Designing a minibinder for the Rorf147 protein

The target is the Rorf147 protein, or possibly one domain of it. Its site takes in a strand and loop near the N-terminus, parts of two helices, and a loop near the C-terminus.

Target sequence: MKQVRDMDYSSLFPEVDEKKTIANVKRFLSVELPRMERVSHQDITCLKSPVVSDLPKAPASDNKAETTIYRKLYAEQVVWRTSEAIDGCDHISQVLLKRLFADKSAIYDYQLMNELGYGNDRYYFYKNRACLQFADTYLLDDLHTYL

Starting binder, 94 residues: SSVEFKFRIERLELTITLTVKEDGSMKLKMRVDNEEFERLISPATFERLLKLFRKEARALEARYRNGKISYEEMARKAEEALEEFVEDIREAIQ

Predicted complex (target, then binder):
């Protein structure tokens, strides 16, 4: 026994690069989520009953039918897990994430800032916090960057 | 060299000691309460299982912090996740 490192539940998690993690979340919600909605033919604003199942292993072969089915199942999981992750955030974070990324109509930061009555510093504090909450609650992939 | 992990959630206490031998193989010693177990494990397999457990645990803590679940619900589910982690390790080293 040469090196011992104690870790209780609260010390489980590596230190997070918050700035890069926030960037990952923004890119995921603005680029990947719409792509997955198209692949799965789902609309995150109109999900009915979530189907939570284990994602099967990616096909080992180049079987086209299996690969197509897997891509659609993965995309369905992304959409459902994104909705679930947003629901796991606090109220203000849900408002921000839904209005910016999970709404049919495009809305810009300045518009949402005006709707909430927030100044610039307060708005971006809550937006950044919302992104970090999303990274923590999103179960399908790890969006964190670590120091 | 060796690395030790201790996990304590509610009434479950788990200690995992990983020893990397000079030939690159990894020995896992695992204690669940008063029972102890030793086997070889691939480092990649252990890291994968640890990542799965971390992800679930983080999501549970986040939901509690965000006011979405009670402390009791978080603690119960975290204990279940830890039990699954132990079982996944047991299956991986059989």
């Amino acid at each position: 026994m040469k090196q011992v490192r104690d870790m209780d539940y609260s010390s489980l998690f590596p230190e997070v690069d918050e700035k890069k993690t926030i960037a990952n979340v923004k890119r995921f919600l603005s680029v990947e989520l719409p792509r997955m909605e198209r692949v799965s033919h789902q609309d995150i604003t109109c999900l009915k009953s979530p189907v939570v199942s284990d994602l099967p292993k990616a096909p080992a072969s180049d079987n086209k039918a299996e690969t197509t089915i897997y891509r659609k199942l993965y995309a369905e999981q992304v959409v459902w897990r994104t909705s679930e992750a947003i629901d796991g955030c606090d109220h203000i974070s849900q408002v921000l994430l839904k209005r910016l990324f999970a709404d049919k109509s495009a809305i810009y930061d300045y518009q949402l800032m005006n709707e909430l009555g927030y100044g610039n510093d307060r708005y971006y504090f809550y937006k950044n916090r919302a992104c970090l909450q999303f990274a923590d609650t999103y179960l399908l992939d790890d969006l964190h960057t670590y120091l | 060299s060796s690395v030790e992990f201790k996990f304590r959630i509610e009434r479950l206490e788990l200690t995992i000691t990983l020893t990397v031998k000079e030939d690159g193989s990894m020995k896992l010693k695992m204690r669940v309460d008063n029972e102890e177990f030793e086997r070889l494990i691939s480092p990649a397999t252990f890291e994968r299982l640890l990542k799965l457990f971390r992800k679930e645990a983080r999501a549970l803590e986040a939901r509690y912090r965000n006011g979405k679940i009670s402390y009791e619900e978080m603690a119960r589910k975290a204990e279940e996740a830890l039990e699954e982690f132990v079982e996944d390790i047991r299956e991986a080293i059989q």

Nobody has measured binding here; every structure and outcome comes from a prediction model. Each mutant is compared with the reference, the best design so far, and swaps are always in the binder.

Binder N66, in helix 2, hydrogen-bonds to target Q133 and the G88 backbone and rests against C89 and D90. Is the N66L mutant expected to keep, gain or lose binding?

Prediction: Likely to lose a great deal. The model cannot place it reliably on the target. Leucine is similar in size but lacks the amide, so the hydrogen bonds probably matter.

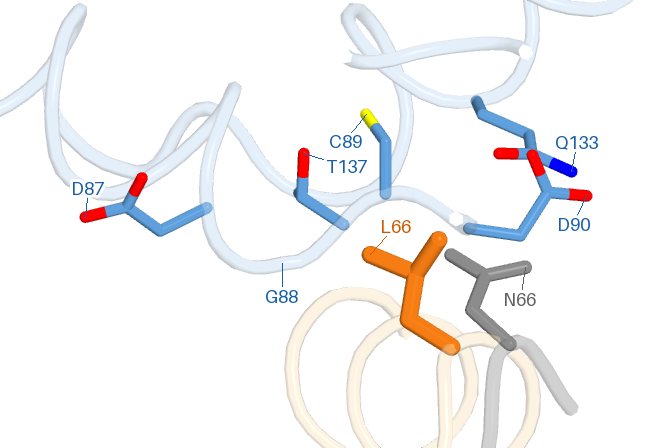
N66L laid onto the earlier pose near target G88, C89, D90 and Q133, with the old side chain gray, the new one orange and target residues blue. The close-ups each come from a single predicted structure, whose polar contacts are dashed; the description keeps to bonds found in a majority of the models.

Binder A62, in the same helix, sits against target D136. After A62P, how well does the binder bind?

Prediction: Probably far less well, with no dependable bound arrangement. Proline lacks a backbone NH and may distort the helix where it meets the target.

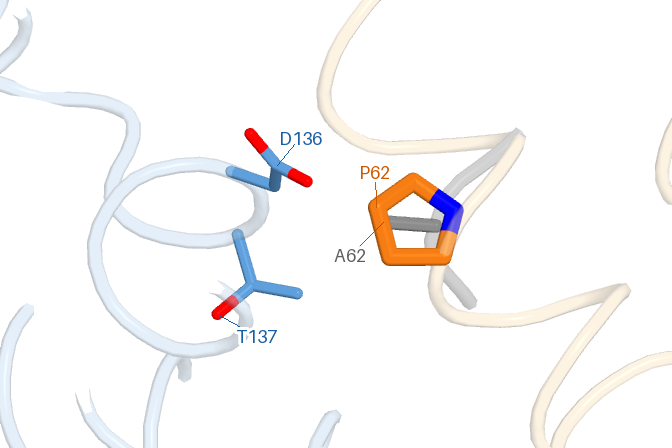
A62P laid onto the earlier pose beside target D136 and T137.

Binder R58 contacts target F13 and D136 and hydrogen-bonds to H144 and Y146; E61 touches target Y9; R63 bonds to the target's E84 backbone and touches G88. With R58K, E61D and R63N, does the binder still hold on as well?

Prediction: No, far less well, and its position becomes uncertain. The shorter side chains may fall short of their partners, but no single swap can be blamed.

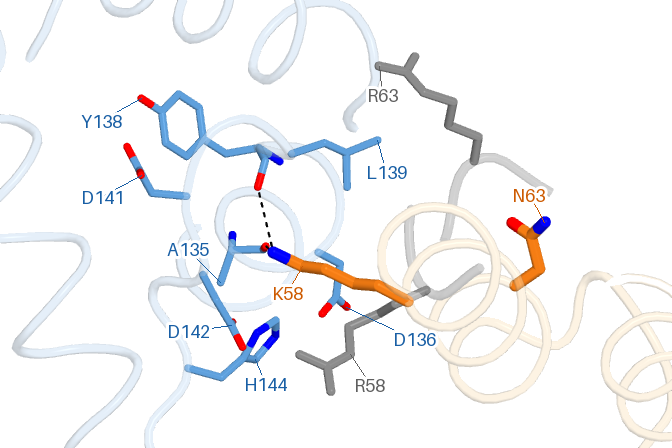
R58K and R63N, with target residues including D136, L139, D142 and H144.

Binder N34, in helix 1, has no lasting target contact. How does N34E alter the interaction?

Prediction: It is enhanced, and this mutant becomes the reference. E34 pairs backbones with target Q3 and forms a salt bridge with R5, whose positive charge plausibly suits an acid. Binder R31 also gains a salt bridge with target D6, and F37 settles against R5.

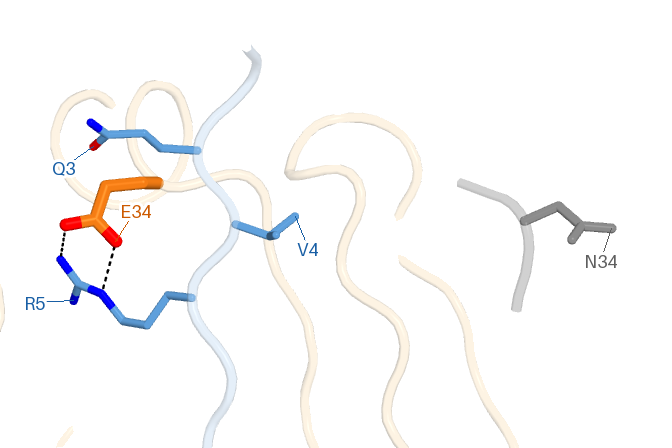
N34E beside target Q3, V4 and R5, with the old binder laid onto the new pose.

Binder R54, in helix 2, lies against target Y9 and L12 and hydrogen-bonds to the L12 backbone. Should R54Q keep, gain or lose binding?

Prediction: Likely to gain, so Q54 is carried forward. Glutamine retains the L12 bond and contact, while binder M26 now pairs backbones with that residue. A smaller, neutral hydrogen-bonding group may let this loop sit more snugly.

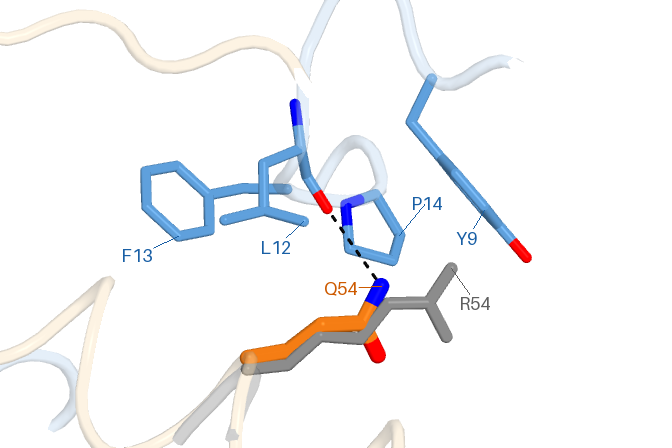
R54Q with target Y9, L12, F13 and P14.

Binder L18 grazes target L12, R31 forms a salt bridge with target D6, and F46 rests on target M7. After L18V, R31F and F46A, how well does it bind?

Prediction: Probably far less well. V18 and A46 make no lasting contact, F31 only brushes target Q3 and R5, and binder M26 and L28 leave target L12. Lost charge pairing and lost hydrophobic bulk could both contribute.

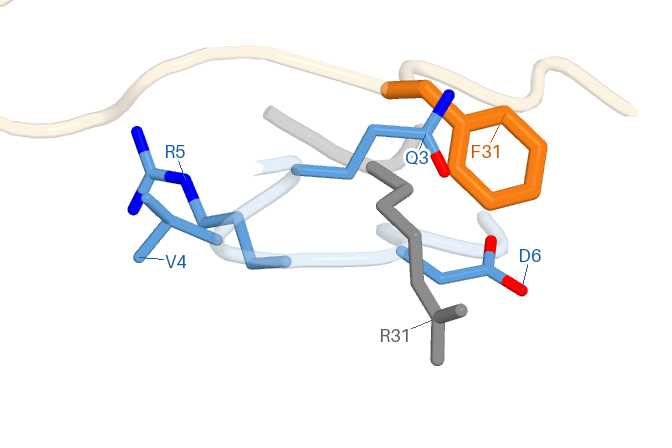
R31F with target Q3, V4, R5 and D6.

Binder K55, in helix 2, hydrogen-bonds to the backbone of target Y138 and D141 and touches L139. Does K55R hold on as well?

Prediction: Yes, about as well, and the reference stays. Arginine bonds to the target's L139 backbone instead. Either long, basic side chain seems to suit this loop.

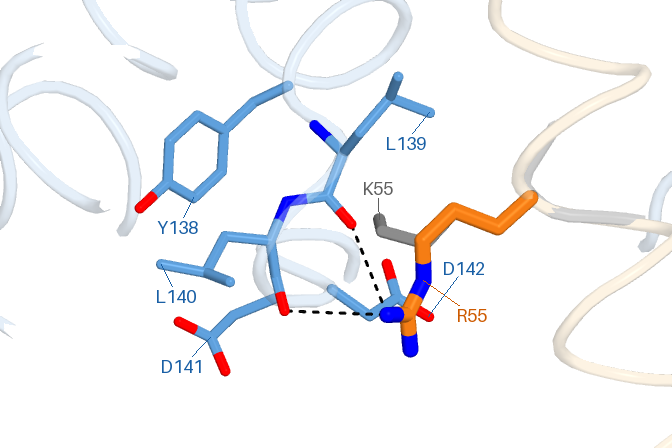
K55R beside the target loop from Y138 to D142.

Binder L28, in strand 3, pairs backbones with target Y9 and touches L12; E34 engages target Q3 and R5; E56 skims target L139. How do L28K, E34R and E56D alter the interaction?

Prediction: It is greatly diminished, with no reliable placement. Lysine brings charge to a hydrophobic contact and arginine could repel target R5, though their effects cannot be separated.

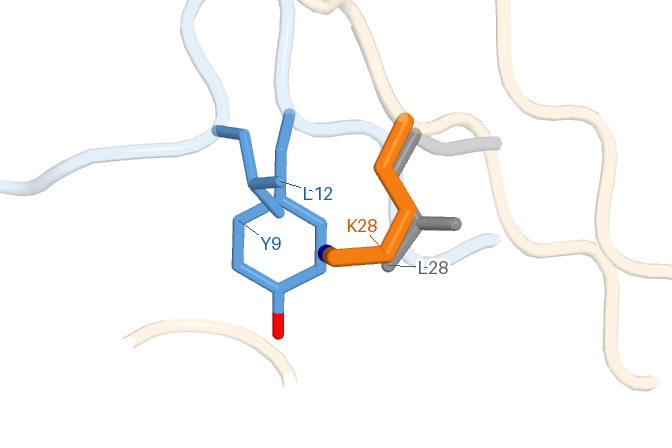
L28K laid onto the earlier pose near target Y9 and L12.

Binder Q54 touches target L12 and hydrogen-bonds to its backbone. Is Q54F expected to keep, gain or lose binding?

Prediction: Likely to lose. The ring contacts target M7, D8, Y9 and L12 but cannot make the hydrogen bond, and binder M26 loses its pairing with L12. Broader contact apparently does not compensate.

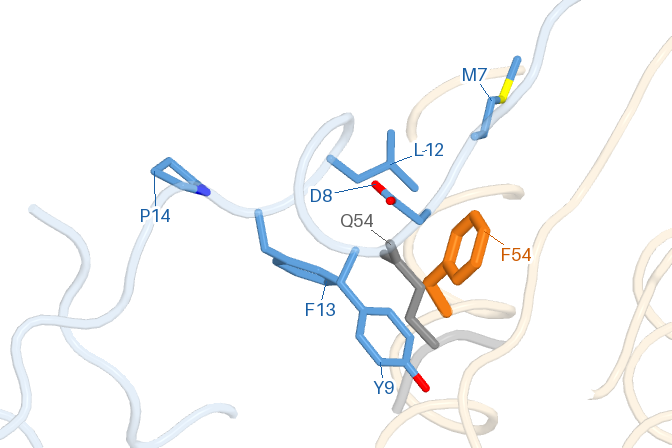
Q54F with target M7, D8, Y9, L12, F13 and P14.

Binder V32, in strand 3, pairs backbones with target R5. After V32M, how well does it bind?

Prediction: Probably about as well, so V32 stays. Methionine keeps the pairing and adds contact with target R5 and M7, suggesting that the backbone does the main work here.

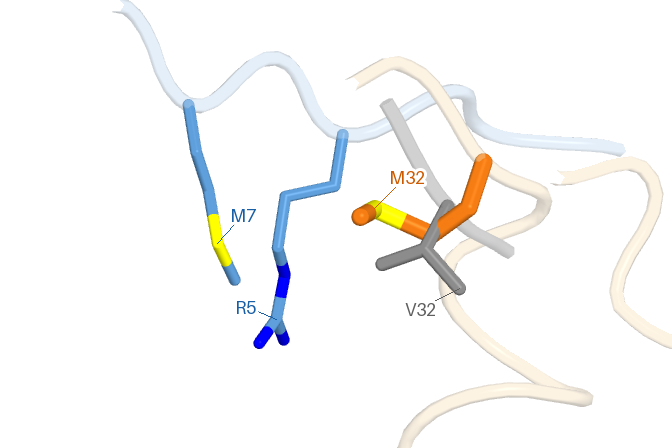
V32M beside target R5 and M7.

Binder A62 still sits against target D136. Does A62S hold on as well?

Prediction: Yes, about as well, and the reference is unchanged. Serine keeps that contact, although binder R58 loses its salt bridge to the same aspartate. A small residue that leaves the helix intact seems sufficient.

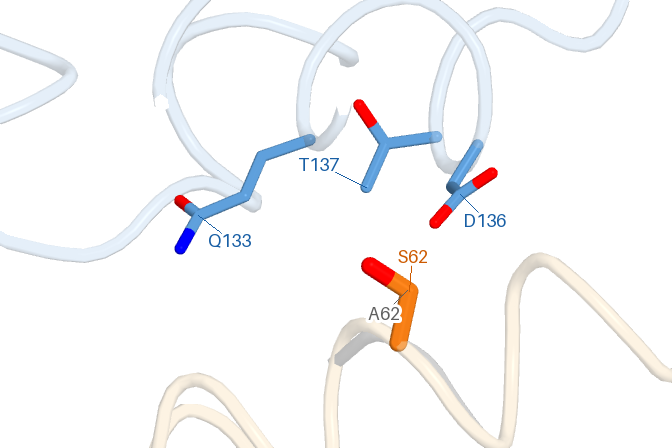
A62S with target Q133, D136 and T137.

Binder R11, in a loop, has no lasting target contact; E34 engages target Q3 and R5; E61 touches target F13. How do R11E, E34N and E61Q alter the interaction?

Prediction: They leave it essentially unaltered, and none is kept. E11 makes no lasting contact, Q61 still touches target F13, and N34 only grazes Q3. Losing the R5 salt bridge so cheaply suggests E34 is dispensable in this setting, unless the other swaps compensate.

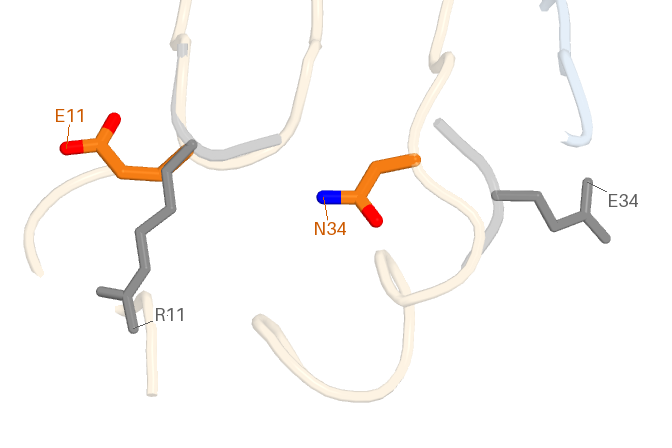
E34N and R11E, with the old binder laid onto the new pose and no target residue close enough to draw.

Binder E56, in helix 2, makes only glancing contact with target L139. Should E56F keep, gain or lose binding?

Prediction: Likely to lose heavily. F56 is just as marginal to the interface, yet binder M26 leaves target L12 and binder E13 loses its salt bridge with target K2. The local contacts do not explain this.

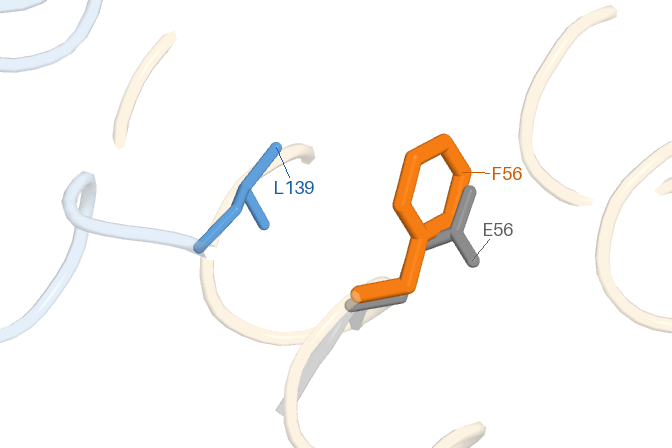
E56F beside target L139.

Binder M26, in strand 3, lies against target L12 and pairs backbones with it. After M26H, how well does it bind?

Prediction: Probably less well. Histidine pairs with target S11 instead, and binder L28 and F53 also lose touch with target L12. A polar ring may disturb the hydrophobic cluster around that leucine.

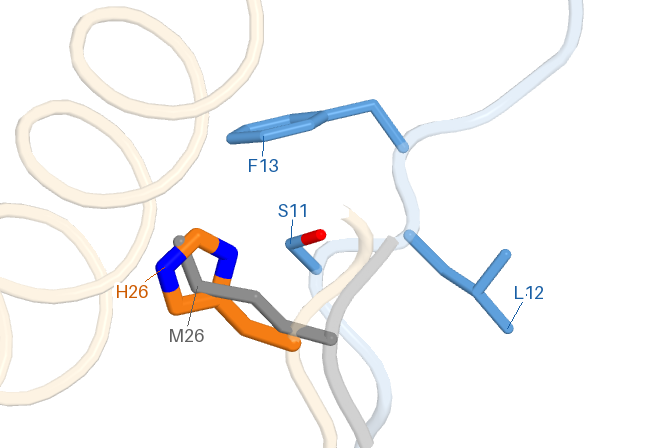
M26H with target S11, L12 and F13.

Binder K51, in helix 2, has no lasting target contact; K55 bonds to the backbone of target Y138 and D141; E61 touches target F13. With K51H, K55R and E61Q, does the binder still hold on as well?

Prediction: Yes, and even better, so all three enter the reference. H51 hydrogen-bonds to target D142 and touches Y146. R55 forms a salt bridge with D142 and bonds to the backbone of Y138, L139 and D141, while Q61 stays on F13. A fuller grip on the acidic loop is a plausible cause. K55R alone made little difference, but K51H is never tested alone, so credit belongs to the combination.

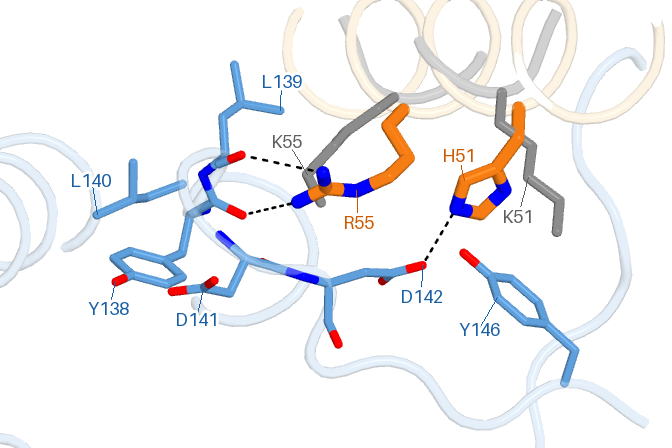
K55R and K51H with target Y138, L139, D141, D142 and Y146.

Binder L28 engages target Y9 and L12, D33 brushes target K2 and Q3, and E34 engages Q3 and R5. How do L28D, D33S and E34L alter the interaction?

Prediction: It is diminished. D28 still touches target L12 but loses the Y9 pairing, while S33 and L34 make no lasting contact. Together the swaps probably loosen the binder's hold along the target strand.

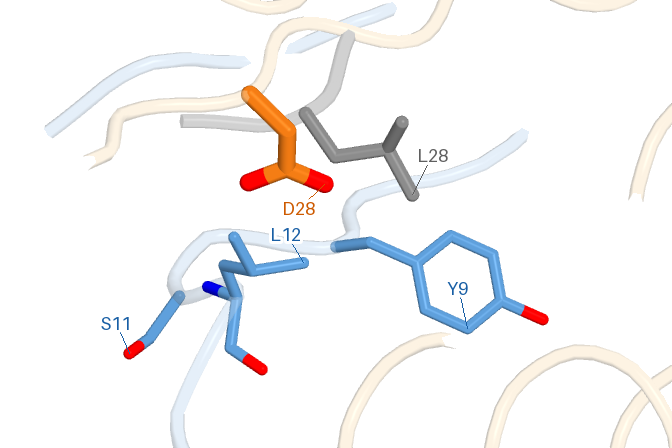
L28D with target Y9, S11 and L12.

Binder A92, in helix 3, has no lasting target contact. Is A92E expected to keep, gain or lose binding?

Prediction: Likely to keep it, and A92 stays. Glutamate also makes no lasting contact, presumably lying too far from the site to matter.

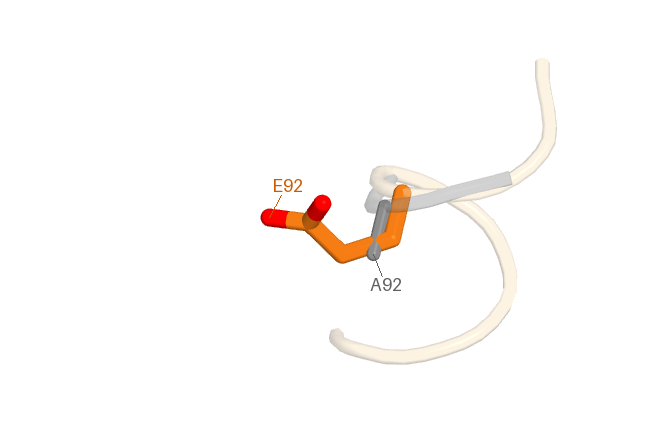
A92E, with no target residue close enough to draw.

The best design carries N34E, K51H, R54Q, K55R and E61Q. It is predicted to bind far better than the start, and its interface is modelled with confidence.

Final sequence: SSVEFKFRIERLELTITLTVKEDGSMKLKMRVDEEEFERLISPATFERLLHLFQREARALQARYRNGKISYEEMARKAEEALEEFVEDIREAIQ

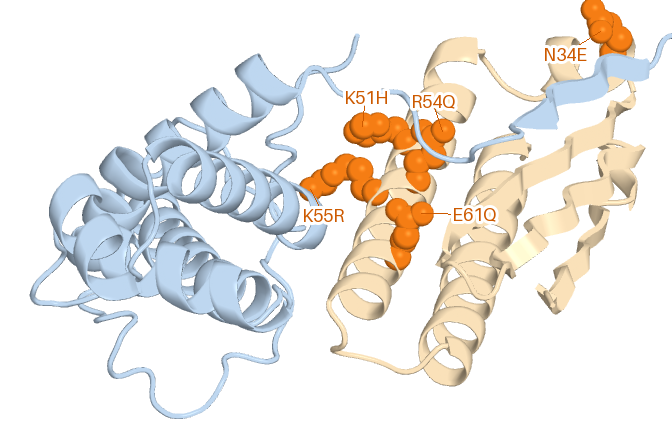
The final complex, with the target pale blue, the binder pale orange and side chains that differ from the start as orange spheres.

What does this target want from a binder? The predictions favor a strand, binder residues 26 to 32, that pairs backbones with target R5, M7, Y9 and L12. Hydrophobic binder M26, L28, M30, F46 and F53 cover target M7, Y9 and L12. Charges complement the strand, with binder R31 facing target D6 and binder E34 and E38 facing target R5, though E34 may be optional.

Along binder helix 2, the predictions favor glutamine at 54 for the target's L12 backbone, H51 together with R55 for the loop around target D142, and R58 against target F13 and D136. Position 62 suits a small residue, and 66 an amide that can bond to target G88 and Q133.

They disfavor proline at binder 62, leucine at 66, histidine at 26 and phenylalanine at 54 or 56. Charge at 28 also looks risky, although it appears only alongside other swaps.